User: The target is the Holliday junction resolvase RecU from Bacillales: MGFEEIITFSNERYDTLGLAVVNKRPTPVKVTKSAGNTVLEGFYESPSTVDYDGIIPGGRGIAFEAKSIAGDRFPLSNLKGHQFEYLLKCHKMGGIAFLLVEFRKQRETFLLPYTALRHYWAAYQQKKGSSIHISDFEIHAYLVPEKRVPVDYLGVVDKLWKASGS

The starting nanobody, numbered sequentially, is: QVQLVQSGGGLVQAGGSLRLSCAASVRFSSLILIGWYRQAPGKQRELVADIIPRGKGYYADSGKGRFTISRDNAKNTVYLQMNRLKPEDTAVYYCHALLKRRGGEEAWGQGTQVTVSS

The two are predicted to dock like this:
Amino acid sequence: MGFEEIITFSNERYDTLGLAVVNKRPTPVKVTKSAGNTVLEGFYESPSTVDYDGIIPGGRGIAFEAKSIAGDRFPLSNLKGHQFEYLLKCHKMGGIAFLLVEFRKQRETFLLPYTALRHYWAAYQQKKGSSIHISDFEIHAYLVPEKRVPVDYLGVVDKLWKASGS
Amino acid sequence: QVQLVQSGGGLVQAGGSLRLSCAASVRFSSLILIGWYRQAPGKQRELVADIIPRGKGYYADSGKGRFTISRDNAKNTVYLQMNRLKPEDTAVYYCHALLKRRGGEEAWGQGTQVTVSS
């Protein structure tokens, strides 16, 4: 079962439990020729968002990219400029934005908050770094537990939006 | 409960400099990041600069080139050096940290007023 399938299962469970409504955005296609219900010709449009977005209790927005990595480095080229920009916009609106990375060899999944991610992205744009090693995820990101669902990113997100000192 | 204790700030003439300090009650290894936000009257709180443990500072456009964030790990203290201050830099400056151990819990300092007169 692939990482995206596990996230889909986790999101469906969250919806059933009333914890979040989070969906995967479909790849937009401009249809140029069809026959009834069948697309015969078309082309992929440039997406303007991230793979996943939704809403959690209280109406707060959530947006993230999810990537599965075979090695021990996340290449920044795996994140497209428009995806980063959408995470930035979500954050600016008071939403919760992050990168969700599975390292398959280590069998660990990390949530890297947008506010840490932007440090790496800035370096990448200046050609001062092209990847993030798993050891930096261990320092600057949160380990995602397997609790209520196989990839329980809300177990981290719930803590991220709670104010300190409550 | 993590405490962020701010010092510095005050009144300065345009073109002048100020240095803000923020002392954390925990070691920086317990934080994802630490830095400053500011809020001017009638405006939303906005990022000024922050720093991750293994990185250089990240700066919002408004202070880029004029502001420098730095840290002293032994004192658990982060500094914001603000140079060539402008009246539009007038705001309450808040130290902010994102905690690692508490799973994304945030901490905020008490705030310090910076006033830049023309």

Reply: The structures and binding effects described here may be plausible, but all are computed rather than measured.

User: What happens with leucine in place of both Gly55 and Gly103 in the nanobody?

Reply: This mutant is expected to reduce affinity sharply, and no reliable pose emerges. Gly55 in CDR2 has no stable contact, while Gly103 in CDR3 grazes the target's Tyr142, Val156, Lys159 and Leu160. Either substitution could be responsible.

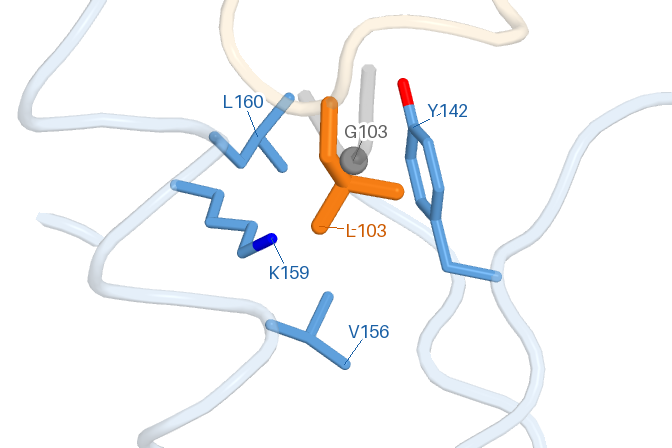
Leucine in place of Gly103 near the target's Tyr142 and Leu160, with the old side chain gray, the new orange and target residues blue. Dashes in these pictures mark polar contacts in a single prediction; the discussion ignores those that don't recur across predictions.

User: And serine in place of Arg102?

Reply: That is expected to enhance affinity, and it becomes the working design. Both residues only brush the target's Lys159, so contacts don't explain the gain. Removing a positive charge near that lysine may help.

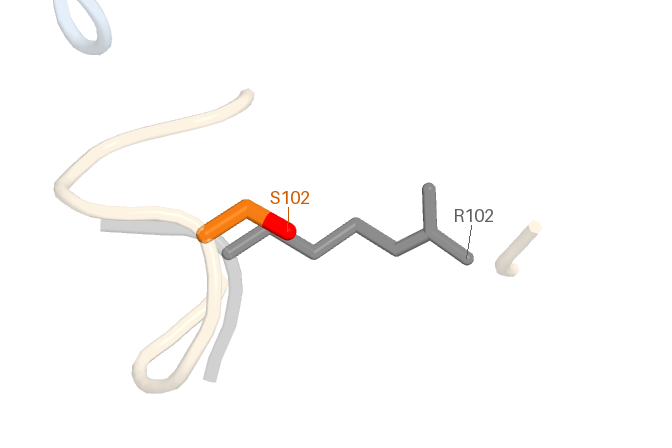
Serine in place of Arg102, with no target residue close enough to draw.

User: What about alanine in place of Ile32, methionine in place of Ile52 and histidine in place of Gly103?

Reply: Together they are expected to reduce affinity greatly, leaving no dependable pose. Ile32 in CDR1 rests on the target's His140, Ala141 and Tyr142, and Ile52 on His119, Tyr120 and His140. Disturbing both may be costly, though His103 could also contribute.

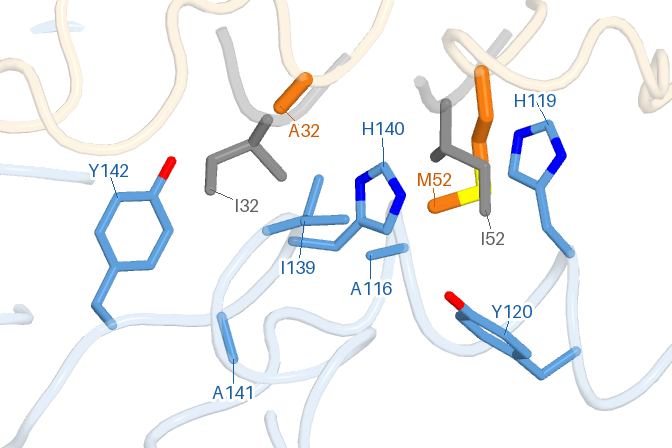
Methionine in place of Ile52 and alanine in place of Ile32, near the target's His119, His140 and Tyr142.

User: Tryptophan in place of Leu98?

Reply: Expect a steep reduction in affinity, with no trustworthy pose. Leu98 in CDR3 sits against the target's Pro113, where the much larger ring probably lacks room.

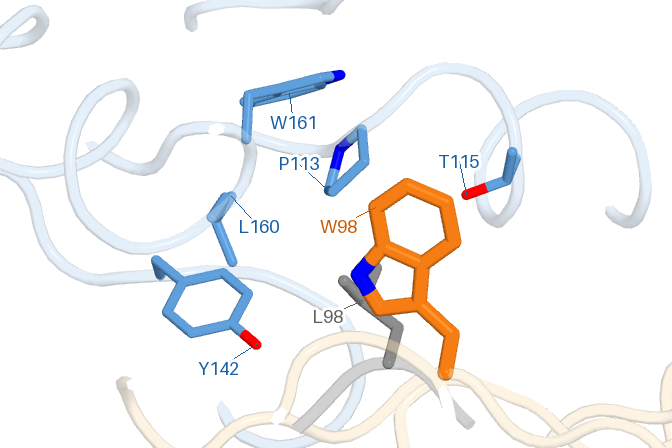
Tryptophan in place of Leu98, near the target's Pro113, Thr115 and Leu160.

User: How about leucine in place of Ile52, lysine in place of Arg54 and arginine in place of Lys100?

Reply: The trio is expected to enhance affinity and becomes the working design. Leu52 keeps isoleucine's contacts and adds the target's Ala116. Lys54 retains the salt bridge to Asp136, and Arg100 still hydrogen-bonds to the Glu138 backbone while now leaning on Ile139. The nanobody's Gly103 also gains backbone hydrogen bonds with Asp158 and Lys159. No single substitution can take the credit.

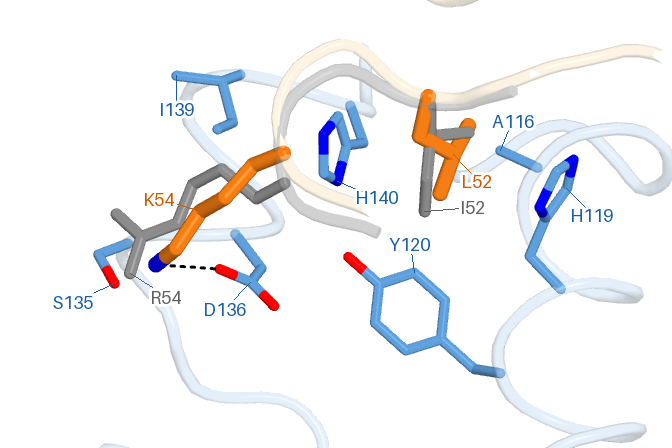
Leucine in place of Ile52 and lysine in place of Arg54, near the target's Ala116, Asp136 and His140.

User: Histidine in place of Ile32, with leucine in place of Gly55?

Reply: This pair is expected to reduce affinity. The pose shifts, and His32 trades the target's His140, Ala141 and Tyr142 for Pro113 and a hydrogen bond to Thr115. Leu55 newly meets His119, Tyr120 and His140, but the nanobody's Leu52, Lys56 and Leu98 each lose a contact.

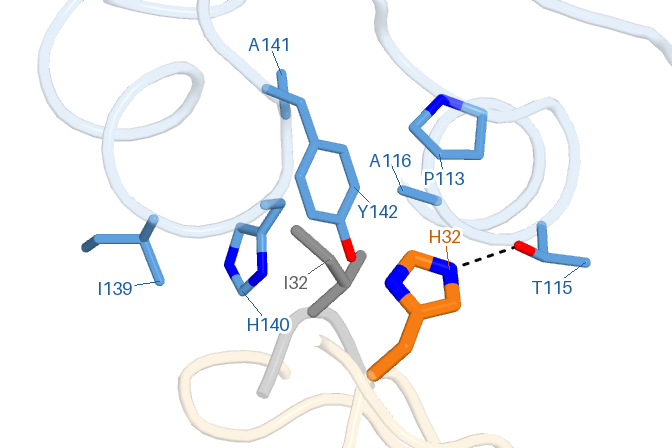
Histidine in place of Ile32, near the target's Pro113, Thr115 and His140.

User: Serine in place of Arg100, with tryptophan in place of Glu106?

Reply: Affinity is expected to fall sharply, and the pose becomes uncertain. Arg100 reaches the target's Glu138 backbone and Ile139, while Glu106 lies against Leu160. Serine may be too short or tryptophan too bulky.

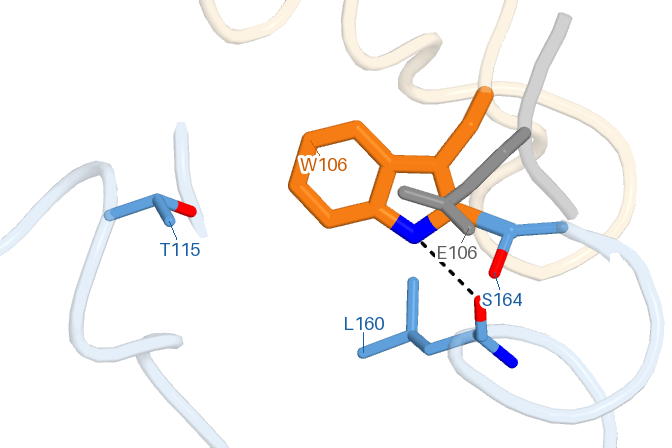
Tryptophan in place of Glu106, near the target's Thr115, Leu160 and Ser164.

User: Tyrosine in place of Ile32, with leucine in place of Gly103?

Reply: Affinity is expected to stay about the same, so the working design stands. In a shifted pose, Tyr32 contacts the target's Pro113, Ala116, His140 and Tyr142. Leu103 nestles against Pro113, Leu160 and Trp161, replacing glycine's backbone bonds with one to Leu160. Contacts lost by the nanobody's Leu52 and Leu98 may offset these gains.

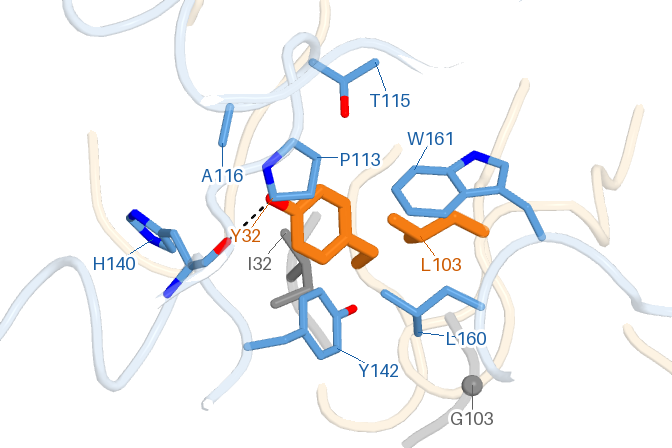
Tyrosine in place of Ile32 and leucine in place of Gly103, near the target's Pro113, Tyr142 and Trp161.

User: What does leucine in place of Gly55 do alone?

Reply: It is expected to reduce affinity greatly. Leucine reaches the target's His119 and Tyr120, which glycine does not, but the nanobody loses Leu52's contact with Tyr120, Lys56's backbone bond to His119 and Leu98's contact with Pro113. All three mutants carrying Leu55 fare worse, suggesting that this loop needs glycine's small size or flexibility.

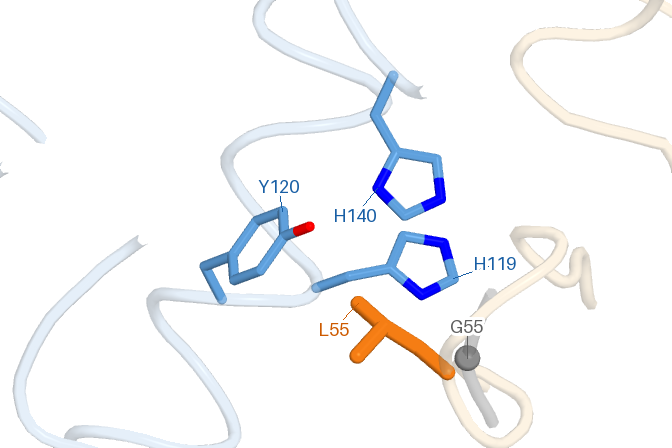
Leucine in place of Gly55, near the target's His119, Tyr120 and His140.

User: Histidine in place of Ile32, with leucine in place of Gly103?

Reply: This combination is expected to enhance affinity and becomes the working design. The pose shifts, moving His32 onto the target's Pro113 with a hydrogen bond to Thr115. Leu103 covers the hydrophobic patch of Pro113, Leu160 and Trp161, and the nanobody's Arg100 gains bonds to Ala141 and Tyr142, although Leu52 and Leu98 lose contacts. Only position 32 differs from the Tyr32 mutant, so histidine seems the better partner for Leu103, perhaps through its bond to Thr115.

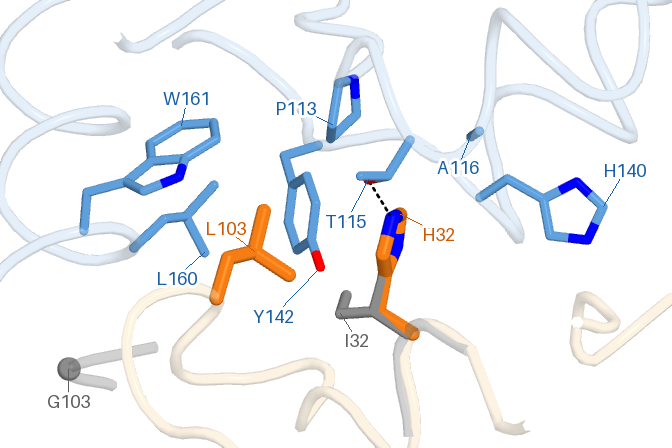
Leucine in place of Gly103 and histidine in place of Ile32, near the target's Pro113, Thr115 and Trp161, with the old binder laid onto the new pose.

User: Serine in place of Pro53?

Reply: Little change in affinity is expected, and proline stays. Proline presses on the target's His140, whereas serine only skims it and Ile139. The nanobody's Lys54 also loses its salt bridge to Asp136, so neither contact appears essential.

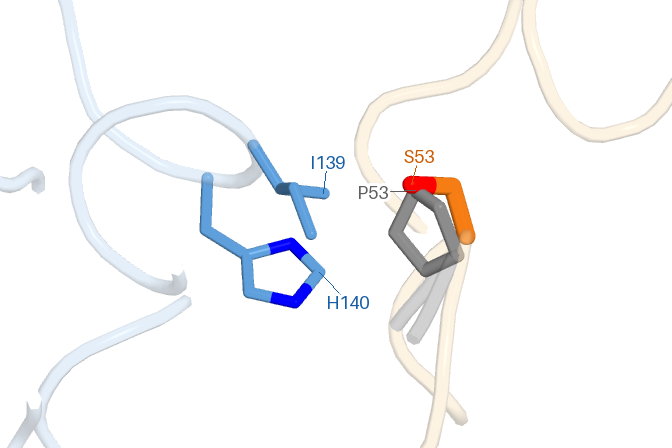
Serine in place of Pro53, near the target's Ile139 and His140.

User: Isoleucine in place of Leu52, tyrosine in place of Lys54 and aspartate in place of Glu105?

Reply: These are expected to leave affinity much as it is, and none is kept. Ile52 loses the target's Ala116, and Tyr54 keeps only Ile139, giving up the salt bridge. New hydrogen bonds, from Asp105 to Ser164 and from the nanobody's Pro53 backbone to His140, may compensate.

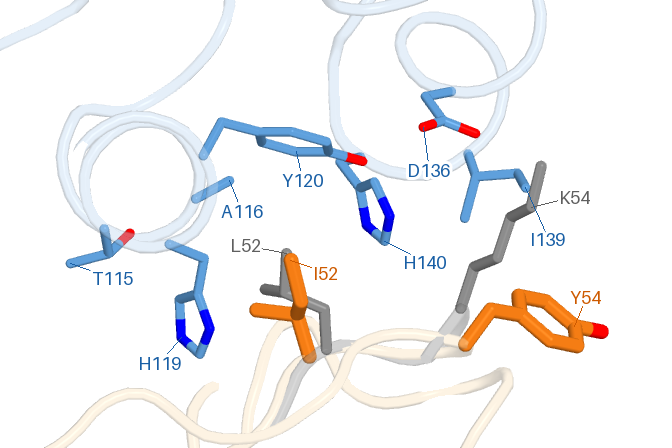
Isoleucine in place of Leu52 and tyrosine in place of Lys54, near the target's Ala116, Asp136 and Ile139.

User: Glycine in place of Asp50, glutamine in place of Tyr58 and tyrosine in place of Gly104?

Reply: A large reduction in affinity is expected, with no credible pose. Asp50 forms a salt bridge with the target's Arg118 and a hydrogen bond with His119, Tyr58 lies across both and Ala122, and Gly104 bonds to the Leu160 backbone. Any of these could be the sensitive site.

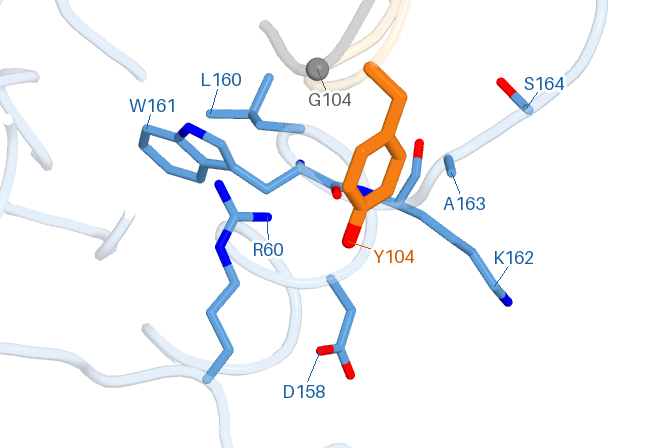
Tyrosine in place of Gly104, near the target's Leu160 and Trp161, with the mutant laid onto the earlier design's pose.

User: Histidine in place of Lys56?

Reply: Affinity is expected to hold roughly steady, so lysine remains. Histidine adds contact with the target's Tyr120 and keeps the bond to His119. That bond uses the nanobody's backbone, which may explain the tolerance.

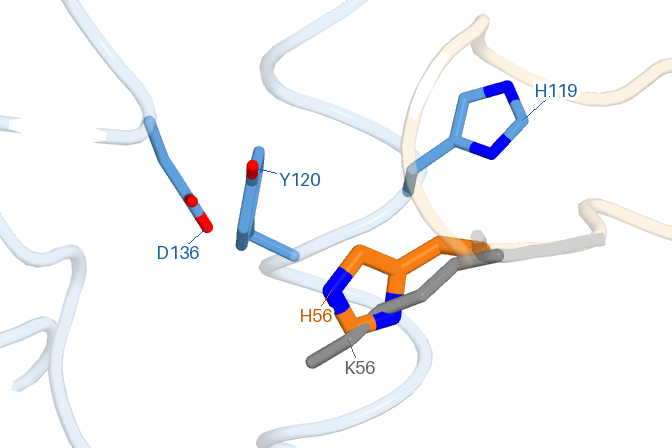
Histidine in place of Lys56, near the target's His119 and Tyr120.

User: Isoleucine in place of Arg101, with proline in place of Gly104?

Reply: This mutant is expected to reduce affinity. Either residue at 101 scarcely reaches the target's Lys159 and Leu160. Pro104 meets Trp161 but loses glycine's backbone bond to Leu160. Proline has no amide hydrogen to donate, making it the likelier cause, though it is not tested alone.

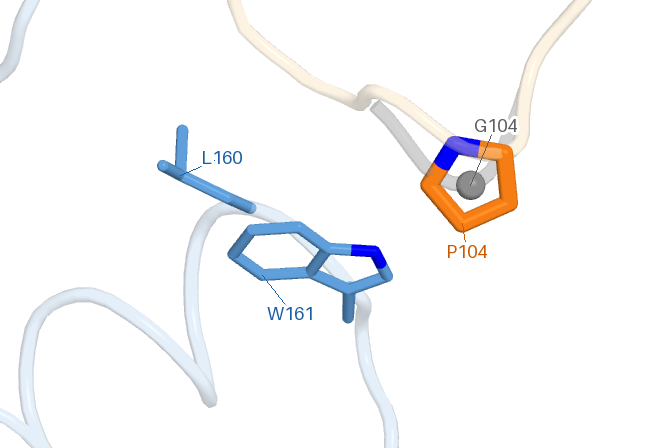
Proline in place of Gly104, near the target's Leu160 and Trp161.

User: Arginine in place of Tyr58, with tyrosine in place of both Arg101 and Leu103?

Reply: They are expected to reduce affinity severely, and no convincing pose remains. Arg58 would bring positive charge beside the target's Arg118, and Tyr103 may fit the Leu160 and Trp161 patch less well than leucine. Arg101 has little contact to lose, but its replacement cannot be ruled out.

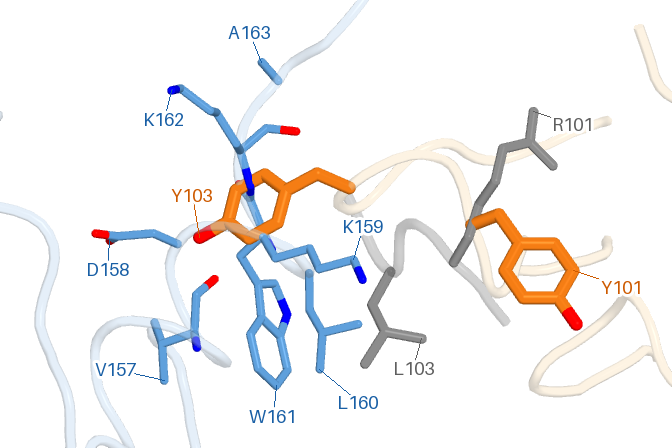
Tyrosine in place of Leu103 and Arg101, near the target's Lys159, Leu160 and Trp161.

User: And aspartate in place of Glu105 alone?

Reply: No real change in affinity is expected, so glutamate stays. It only brushes the target's Ser164 and Gly165, and aspartate's new hydrogen bond to Ser164 apparently adds little.

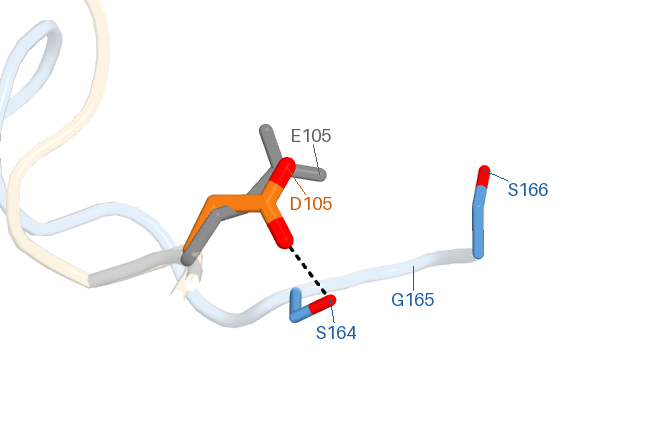
Aspartate in place of Glu105, near the target's Ser164 and Gly165.

User: Which design is best overall, and what does this target want?

Reply: The best carries His32, Leu52, Lys54, Arg100, Ser102 and Leu103. It has a confidently modelled interface and is expected to enhance affinity greatly over the start: QVQLVQSGGGLVQAGGSLRLSCAASVRFSSLHLIGWYRQAPGKQRELVADILPKGKGYYADSGKGRFTISRDNAKNTVYLQMNRLKPEDTAVYYCHALLRRSLGEEAWGQGTQVTVSS

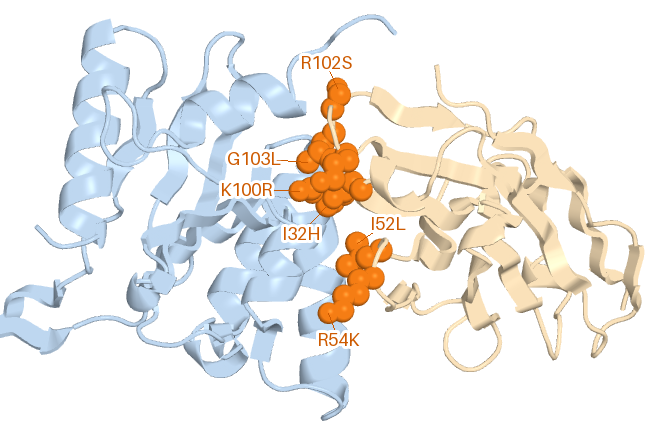
The whole final complex, with the target pale blue, the binder pale orange and side chains that differ from the start as orange spheres.

In CDR3, the predictions favor leucine at 103 on the target's Pro113, Leu160 and Trp161, paired with histidine at 32 in CDR1 to hydrogen-bond to Thr115. They also favor serine over arginine at 102, a long hydrogen-bond donor at 100 reaching Ile139, Ala141 and Tyr142, and glycine at 104 bonding to the Leu160 backbone.

In CDR2, they favor a branched hydrophobic residue at 52 against the target's His119 and His140. Acidic Asp50 and aromatic Tyr58, both facing Arg118 and His119, seem worth keeping, though neither is changed alone. Nanobody positions 53, 56 and 105 tolerate the substitutions tried. The clearest things to avoid are leucine at 55 and tryptophan at 98, each expected to reduce affinity sharply on its own.